Interviewer: What surface of the target does the binder cover?

Designer: A largely hydrophobic patch of strands and neighbouring loops on proteasome assembly chaperone 3 from Onygenales. The 70-residue minibinder lays a helix across it and pairs its second strand with a target strand. The structures and binding effects discussed here all come from computation, and none is a measurement.

Interviewer: The target sequence is: MTQGSDLFSIAPSEISFPLPKAVNTTLHIHLTFFATTATVFLTTTSTGESQGTTRPMGSLVYAIPDRFDPKNTMTTALYTSPGTIDHARRTAQALARRMNIPVFVGCSIDLSGQVVEEEAEGLAKIVDTIMRRWELFKGEKEEQG

The starting binder is: DKKYKKVEIEVFPYSEEIKEPIVLTLVLDGDNIDDDFVAEIIEGMLQVVDTYYSIINVPYSAEVKVYYEN

Predicted complex (target, then binder):
Amino acid sequence: MTQGSDLFSIAPSEISFPLPKAVNTTLHIHLTFFATTATVFLTTTSTGESQGTTRPMGSLVYAIPDRFDPKNTMTTALYTSPGTIDHARRTAQALARRMNIPVFVGCSIDLSGQVVEEEAEGLAKIVDTIMRRWELFKGEKEEQG
Amino acid sequence: DKKYKKVEIEVFPYSEEIKEPIVLTLVLDGDNIDDDFVAEIIEGMLQVVDTYYSIINVPYSAEVKVYYEN
Repeated sequence: MTQGSDLFSIAPSEISFPLPKAVNTTLHIHLTFFATTATVFLTTTSTGESQGTTRPMGSLVYAIPDRFDPKNTMTTALYTSPGTIDHARRTAQALARRMNIPVFVGCSIDLSGQVVEEEAEGLAKIVDTIMRRWELFKGEKEEQG
Repeated sequence: DKKYKKVEIEVFPYSEEIKEPIVLTLVLDGDNIDDDFVAEIIEGMLQVVDTYYSIINVPYSAEVKVYYEN
């Protein structure tokens, strides 16, 4: 076992699941939790996609909770790509609000062709999945401290 | 006194296949921006960059530029 501060590894973890409305498409969530921030990167792969296929970075958003109203967040786009920025921003806002810490969200998936209801379902599932891992991370930190 | 203007992170992939440099930009617009806040943001930006290039298995280098006013 690592000693003290190293128990909360900086190595990213990955969660993957198929997207039910996108044929042969798997969503990947890459998470890294720190004491005061979290980083998230969202990407997709397709069945039959060759190794070495590269994807654009997409968009990167930084979100922080509002100190005076924790149900509000402030966001800043750090790198913007059309088709990914809205999802990156929405994910970052939701996570910062629920975690009550600053978060960085990178998103390389393009949802611009989906109807609004499908986007909302995908966002909710992504946020809920991340929140389950966040609760586990917090539980481990409390046991060790 | 020191007044932050912006932070840029220039990312240079080492790949014959990837020619797309990336510049991440944070504009800092305020009088009392804390050094620790800026350091935290730089760390997070670098972490996401590292995650992306690890996913695509491409080595890279990054240069952090901090700009000040007056």

Each variant is compared with the template, the best design so far. What happens with binder Thr25 to Lys?

Designer: Thr25, on the second strand, forms a backbone hydrogen bond with target Leu78. The variant is predicted to bind more tightly and becomes the template. Lysine keeps the same bond, so the contacts don't explain the gain.

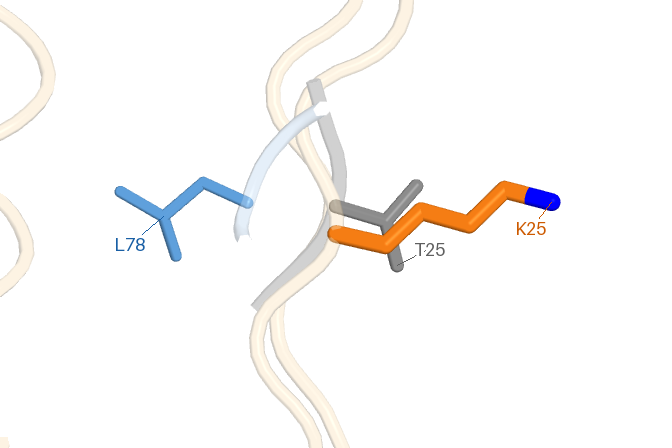
Thr25 to Lys beside target Leu78, with the old side chain gray, the new one orange and target residues blue. Dashes in these pictures mark polar contacts in a single prediction; only those that persist from model to model count as bonds in the text.

Interviewer: And Lys25 to Asn?

Designer: Lys25 likewise pairs with target Leu78 through its backbone. Predicted binding is about unchanged, and lysine stays. Asparagine preserves the pairing, which suggests that a positive charge isn't essential here.

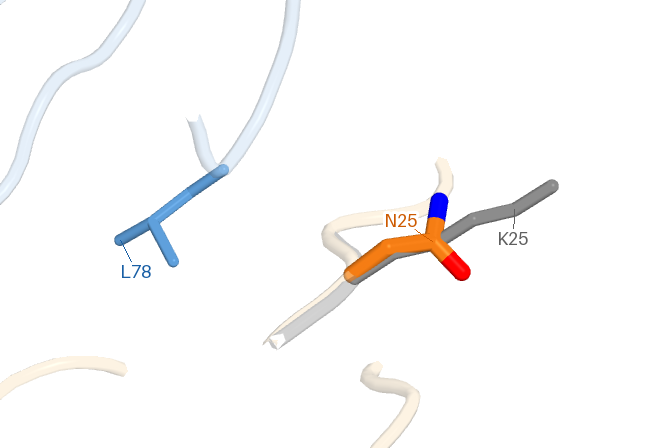
Lys25 to Asn beside target Leu78.

Interviewer: What about Gln47 to Trp, on the binder's helix?

Designer: Gln47 rests against target Phe34. This edit is expected to reduce affinity. Tryptophan reaches target Pro12, Thr32 and Thr39 as well, and some contacts appear elsewhere, but binder Leu24 loses target Leu60, while binder Met45 and Val48 lose target Phe104. The bulky ring may make its contacts at the expense of the central packing.

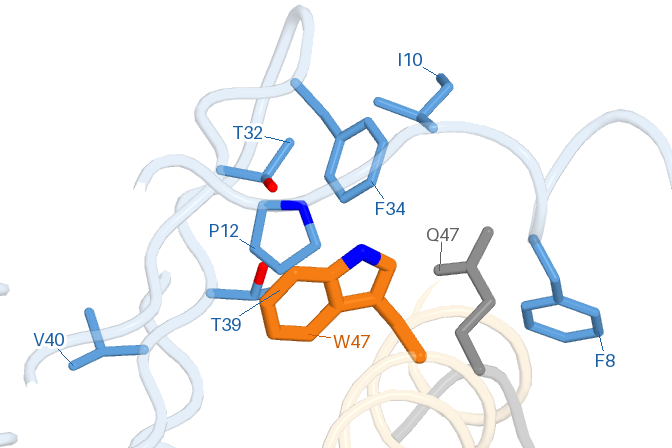
Gln47 to Trp with target Pro12, Thr32, Phe34 and Thr39.

Interviewer: How does Leu24 to Phe fare?

Designer: Leu24, on the binder's second strand, sits against target Leu60 and Tyr79. The variant ranks far worse. Phenylalanine keeps both partners and adds target Met57, but binder Met45 comes away from target Phe104. A rigid ring probably fits this space less well than leucine and disturbs the nearby helix.

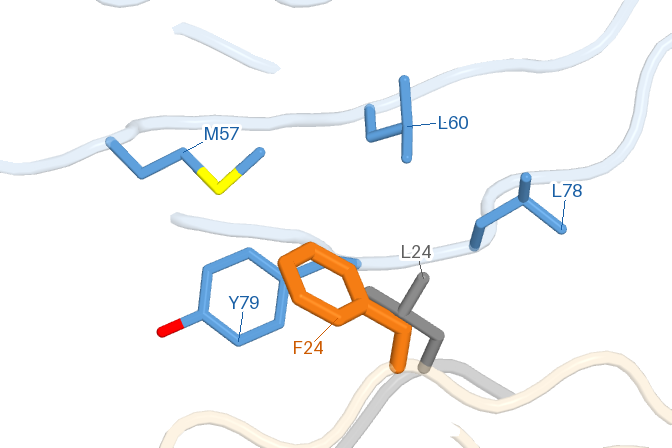
Leu24 to Phe among target Met57, Leu60, Leu78 and Tyr79.

Interviewer: What does Tyr52 to Ala do?

Designer: Binder Tyr52 lies on the helix against target Phe41, Pro56 and Met57, and hydrogen-bonds to the backbone of target Arg55 and Met57. Predicted binding is much weaker. Alanine still touches Phe41 and Met57, but Pro56 and the hydrogen bonds are lost. A methyl group presumably leaves too much of this hydrophobic site empty.

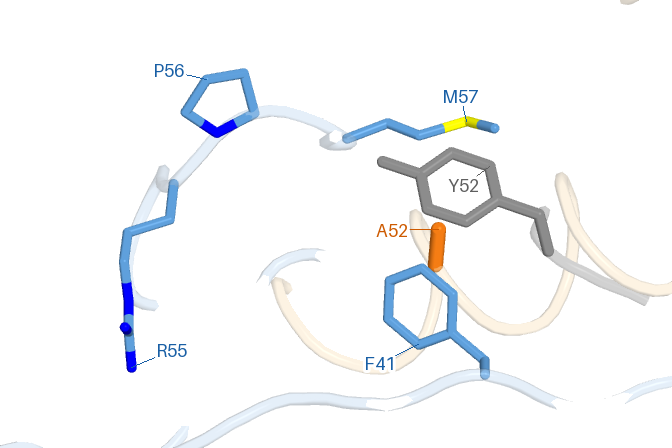
Tyr52 to Ala with target Phe41, Arg55, Pro56 and Met57.

Interviewer: And Lys25 to Pro?

Designer: The template's Lys25 has that backbone bond to target Leu78. With proline, the binder is predicted to bind far worse. The bond disappears, leaving only a glancing contact, and binder Ile22, Leu24 and Met45 each lose some packing. Proline has no backbone NH and suits strands poorly, so it likely disrupts the pairing.

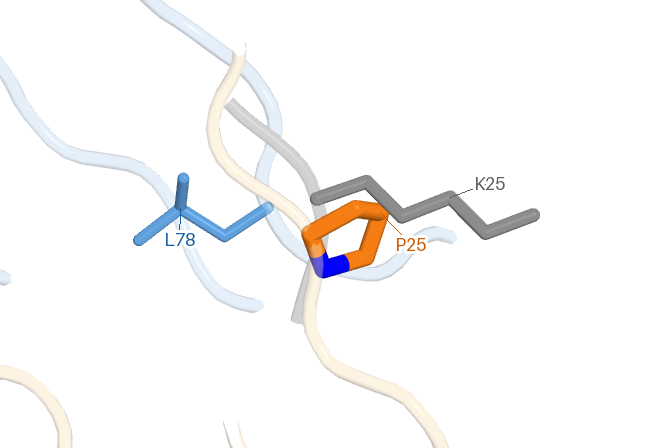
Lys25 to Pro beside target Leu78.

Interviewer: What comes of Ile55 to Asn?

Designer: Ile55, farther along the binder's helix, nestles against target His30 and Phe41. The edit is expected to reduce affinity sharply. The binder shifts position, and asparagine only grazes target His30 and Thr43. A smaller, polar side chain seems unable to replace isoleucine's hydrophobic contact with Phe41.

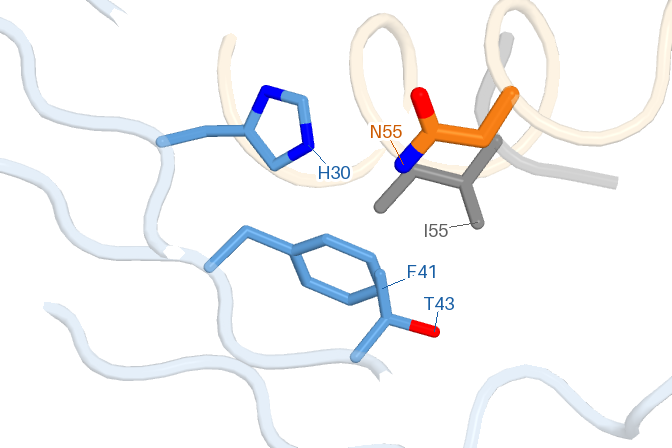
Ile55 to Asn with target His30, Phe41 and Thr43, the old binder laid onto the new pose.

Interviewer: On the binder's strand, what about Leu26 to Ser?

Designer: Leu26 leans on target Leu78. This variant is predicted to bind more weakly. Serine hardly reaches target Thr76 and Leu78, and binder Met45 loses target Phe104. Backbone pairing alone is probably insufficient along this strand, where a hydrophobic side chain also helps cover Leu78.

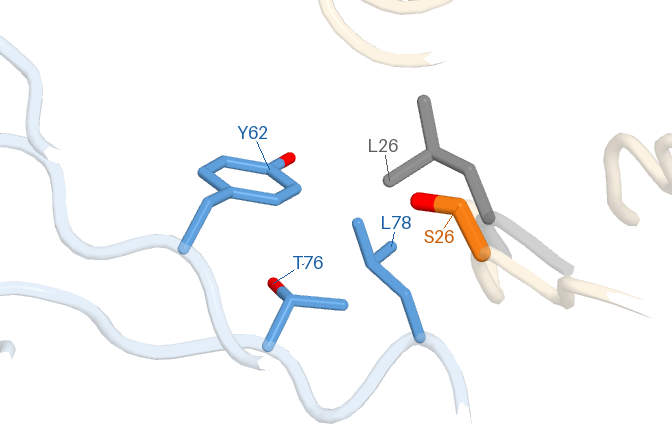
Leu26 to Ser near target Tyr62, Thr76 and Leu78.

Interviewer: And Ile55 to Glu?

Designer: Again the starting point is isoleucine against target His30 and Phe41. The variant ranks far worse. The prediction finds no reliable placement for the binder, so new contacts can't be described. Burying a charge against Phe41 would plausibly be costly.

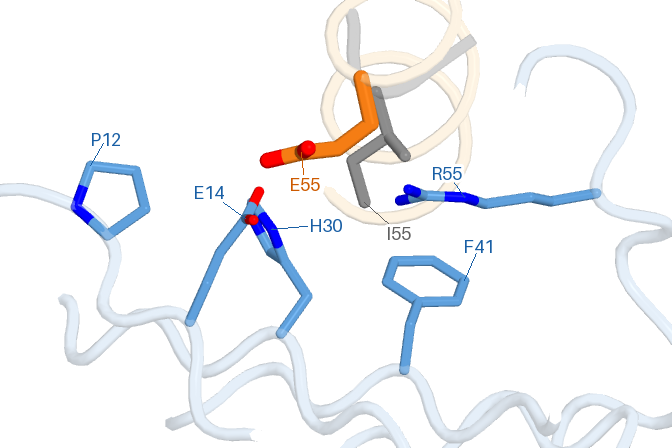
Ile55 to Glu near target His30, Phe41 and Arg55, the variant laid onto the earlier design's pose.

Interviewer: How about its neighbour, Ile56 to Met?

Designer: Binder Ile56 just brushes target Arg55. Affinity is expected to stay about the same, so isoleucine is retained. Methionine settles against target Thr54. This peripheral spot apparently accepts another uncharged, hydrophobic side chain without benefiting from the contact.

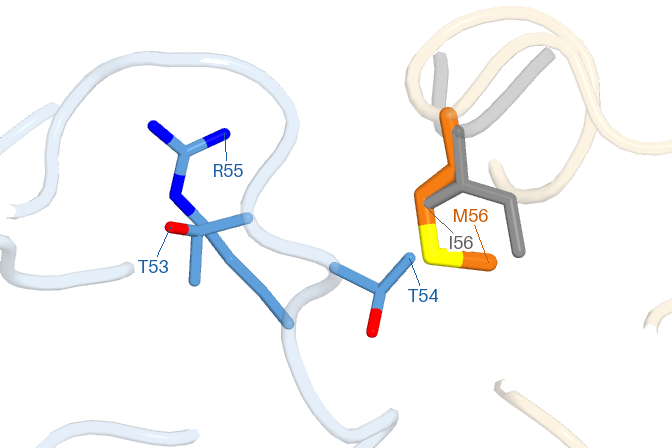
Ile56 to Met beside target Thr53, Thr54 and Arg55.

Interviewer: What follows from Ile41 to Val?

Designer: Ile41, on the binder's helix, contacts target Tyr62. The variant is predicted to bind worse. Valine touches target Phe104 instead, binder Val48 loses Phe104, and binder Gln47 and Thr51 pick up contacts. Isoleucine's extra carbon may be needed to reach Tyr62 and keep the helix seated.

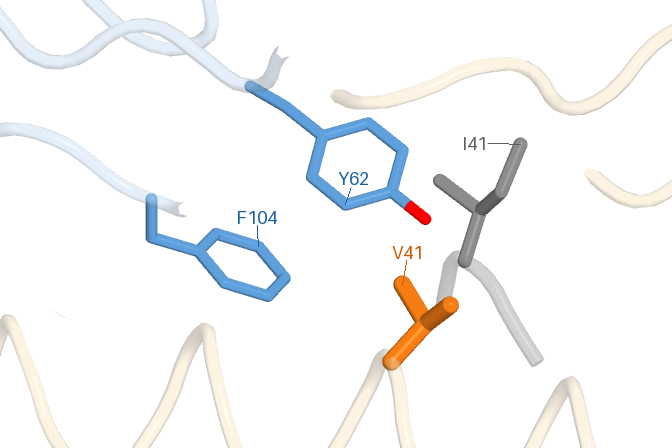
Ile41 to Val with target Tyr62 and Phe104.

Interviewer: And Tyr52 to Phe?

Designer: Tyr52 has its ring against target Phe41, Pro56 and Met57, plus the hydrogen bonds to that loop's backbone. The variant ranks about level with the template, which keeps tyrosine. Phenylalanine holds Phe41 and Met57 but gives up Pro56 and the bonds, and binder Ile22 loses Met57. Alanine had the same partners and fared far worse, so the ring's bulk appears to matter more than the hydroxyl.

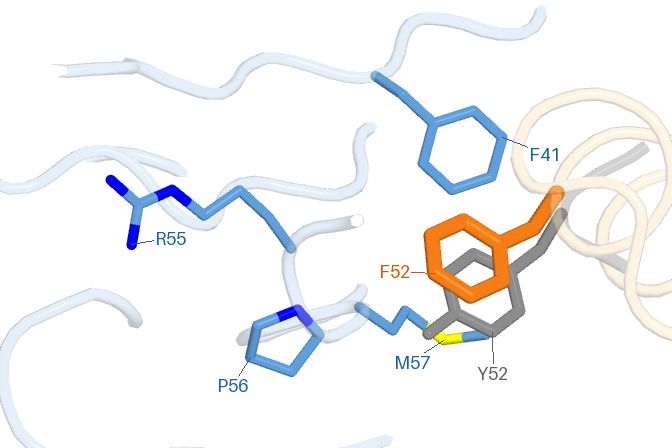
Tyr52 to Phe with target Phe41, Arg55, Pro56 and Met57.

Interviewer: What happens with Ile56 to Lys?

Designer: Ile56 has only its light touch on target Arg55. The binder is predicted to bind much more weakly. It shifts, with lysine skimming target Thr53 and Thr54. Binder Thr51 gains target His30, but binder Ile22 and Met45 lose target Met57 and Phe104, respectively. Since methionine is tolerated, the positive charge may be the trouble, perhaps through repulsion from Arg55.

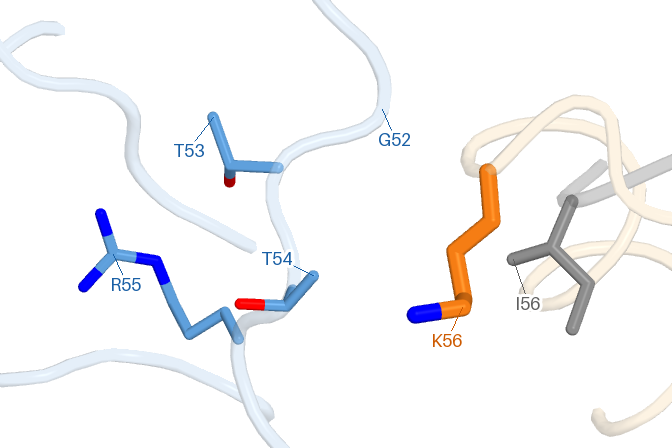
Ile56 to Lys near target Gly52, Thr53, Thr54 and Arg55.

Interviewer: And Gly44 to Trp?

Designer: Gly44, on the binder's helix, makes only slight contact with target Phe104. A large drop in affinity is expected. Tryptophan meets target Thr37, Tyr62, Pro102 and Phe104, yet binder Met45, Gln47 and Tyr52 lose target Phe104, Phe34 and Pro56, respectively. The ring likely acts as a wedge where glycine lets the helix lie close.

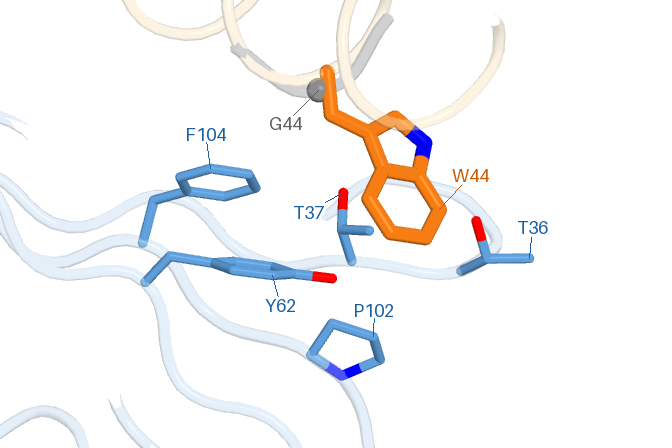
Gly44 to Trp among target Thr37, Tyr62, Pro102 and Phe104.

Interviewer: What about Val48 to Ala?

Designer: Val48 sits mid-helix in the binder, against target Thr39, Phe41, Leu60 and Phe104. The edit is expected to enhance affinity, and this variant becomes the template, with Lys25 carried along. Alanine keeps only Phe104, while binder Thr51 gains target Thr39. Lost contacts don't explain a gain by themselves, but the smaller residue may let the helix settle more comfortably, and alanine favors helices more than valine does.

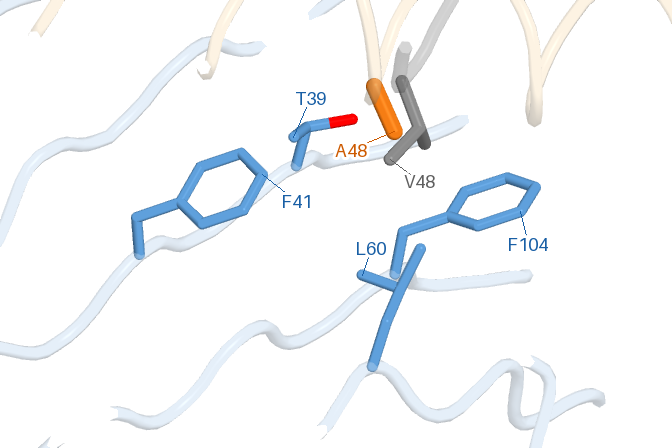
Val48 to Ala with target Thr39, Phe41, Leu60 and Phe104.

Interviewer: On that template, how does Ile55 to Val do?

Designer: Ile55 still bridges target His30 and Phe41. The variant is predicted to bind far worse. Valine retains His30 but loses Phe41, although binder Leu24 gains target Leu78. Taken with asparagine and glutamate, this suggests the position needs both hydrophobic character and enough length to reach Phe41.

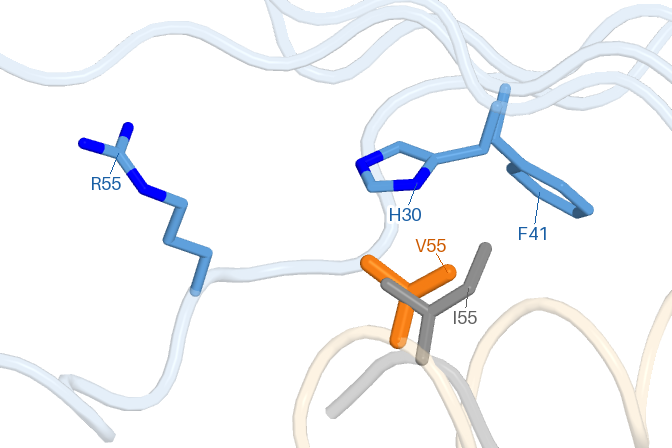
Ile55 to Val with target His30, Phe41 and Arg55.

Interviewer: And Ile56 to Lys, now alongside Ala48?

Designer: Here Ile56 lightly touches target Thr54 and Arg55. This variant also ranks far worse. Lysine stays in faint contact with both, but the binder moves and its Tyr52 loses target Pro56. Seeing this on both templates supports the idea that a positive charge is unwelcome by this loop.

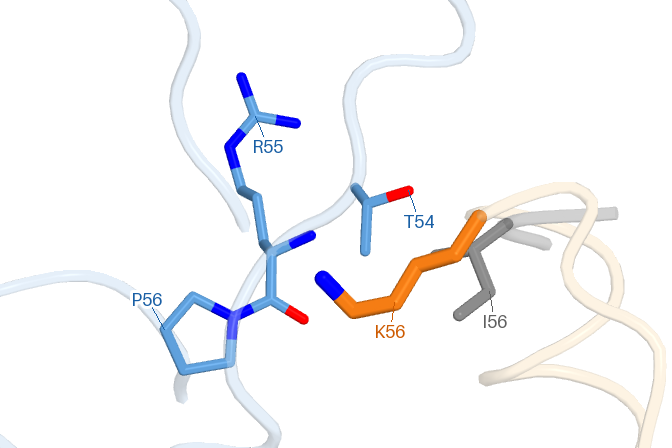
Ile56 to Lys beside target Thr54, Arg55 and Pro56.

Interviewer: What does Thr51 to Val do?

Designer: Binder Thr51, on the helix, lies against target Thr39 and Phe41. Predicted affinity hardly moves, so threonine stays. Valine keeps those partners and adds target Thr32 and Phe34. The two side chains have similar shapes, which suggests that fit counts for more here than the hydroxyl.

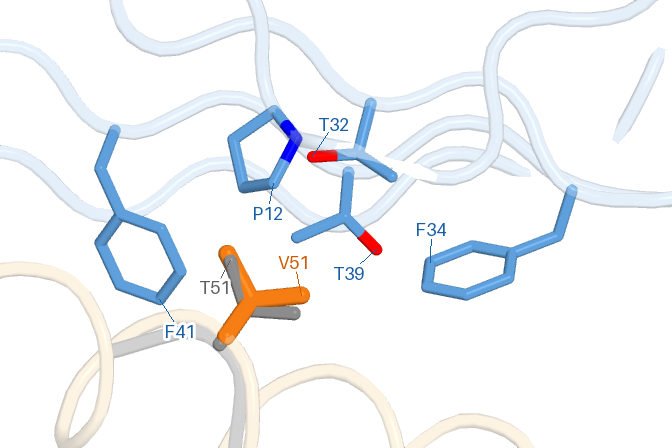
Thr51 to Val among target Thr32, Phe34, Thr39 and Phe41.

Interviewer: Which design is best overall?

Designer: The one carrying Thr25 to Lys and Val48 to Ala. It is predicted to bind far better than the starting binder, and its interface is modelled with confidence.

Its sequence is: DKKYKKVEIEVFPYSEEIKEPIVLKLVLDGDNIDDDFVAEIIEGMLQAVDTYYSIINVPYSAEVKVYYEN

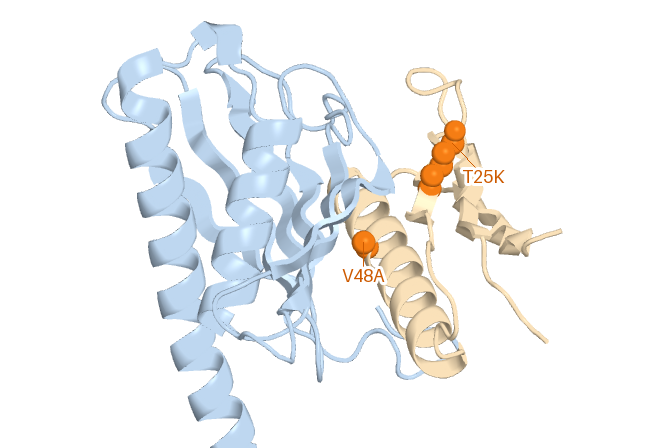
The final complex, with the target pale blue, the binder pale orange and the side chains that differ from the start as orange spheres.

Interviewer: So what does this target want from a binder?

Designer: The predictions favor a paired strand beside a closely fitted helix. On the binder's strand, position 25 should preserve the backbone bond to target Leu78, with lysine or asparagine and never proline. Leucine suits position 24, against target Leu60 and Tyr79, and position 26, against Leu78. Binder Ile22 covers target Met57 and Tyr79, though it is untested.

On the binder's helix, they favor isoleucine at 41 for target Tyr62, an aromatic ring at 52 for target Phe41 and Met57, and isoleucine at 55 for target His30 and Phe41. Small residues suit the positions facing target Phe104, with glycine at 44 and alanine at 48. Binder Met45 is also untested, but its contact with Phe104 vanishes in many variants that rank worse. Position 51 accepts threonine or valine, and 56 accepts isoleucine or methionine.

The predictions argue against large rings at 24, 44 and 47, the smaller replacements tried at 26, 41, 52 and 55, glutamate at 55 and lysine at 56. On this surface, they favor side chains that fit their space over those that simply touch more of the target.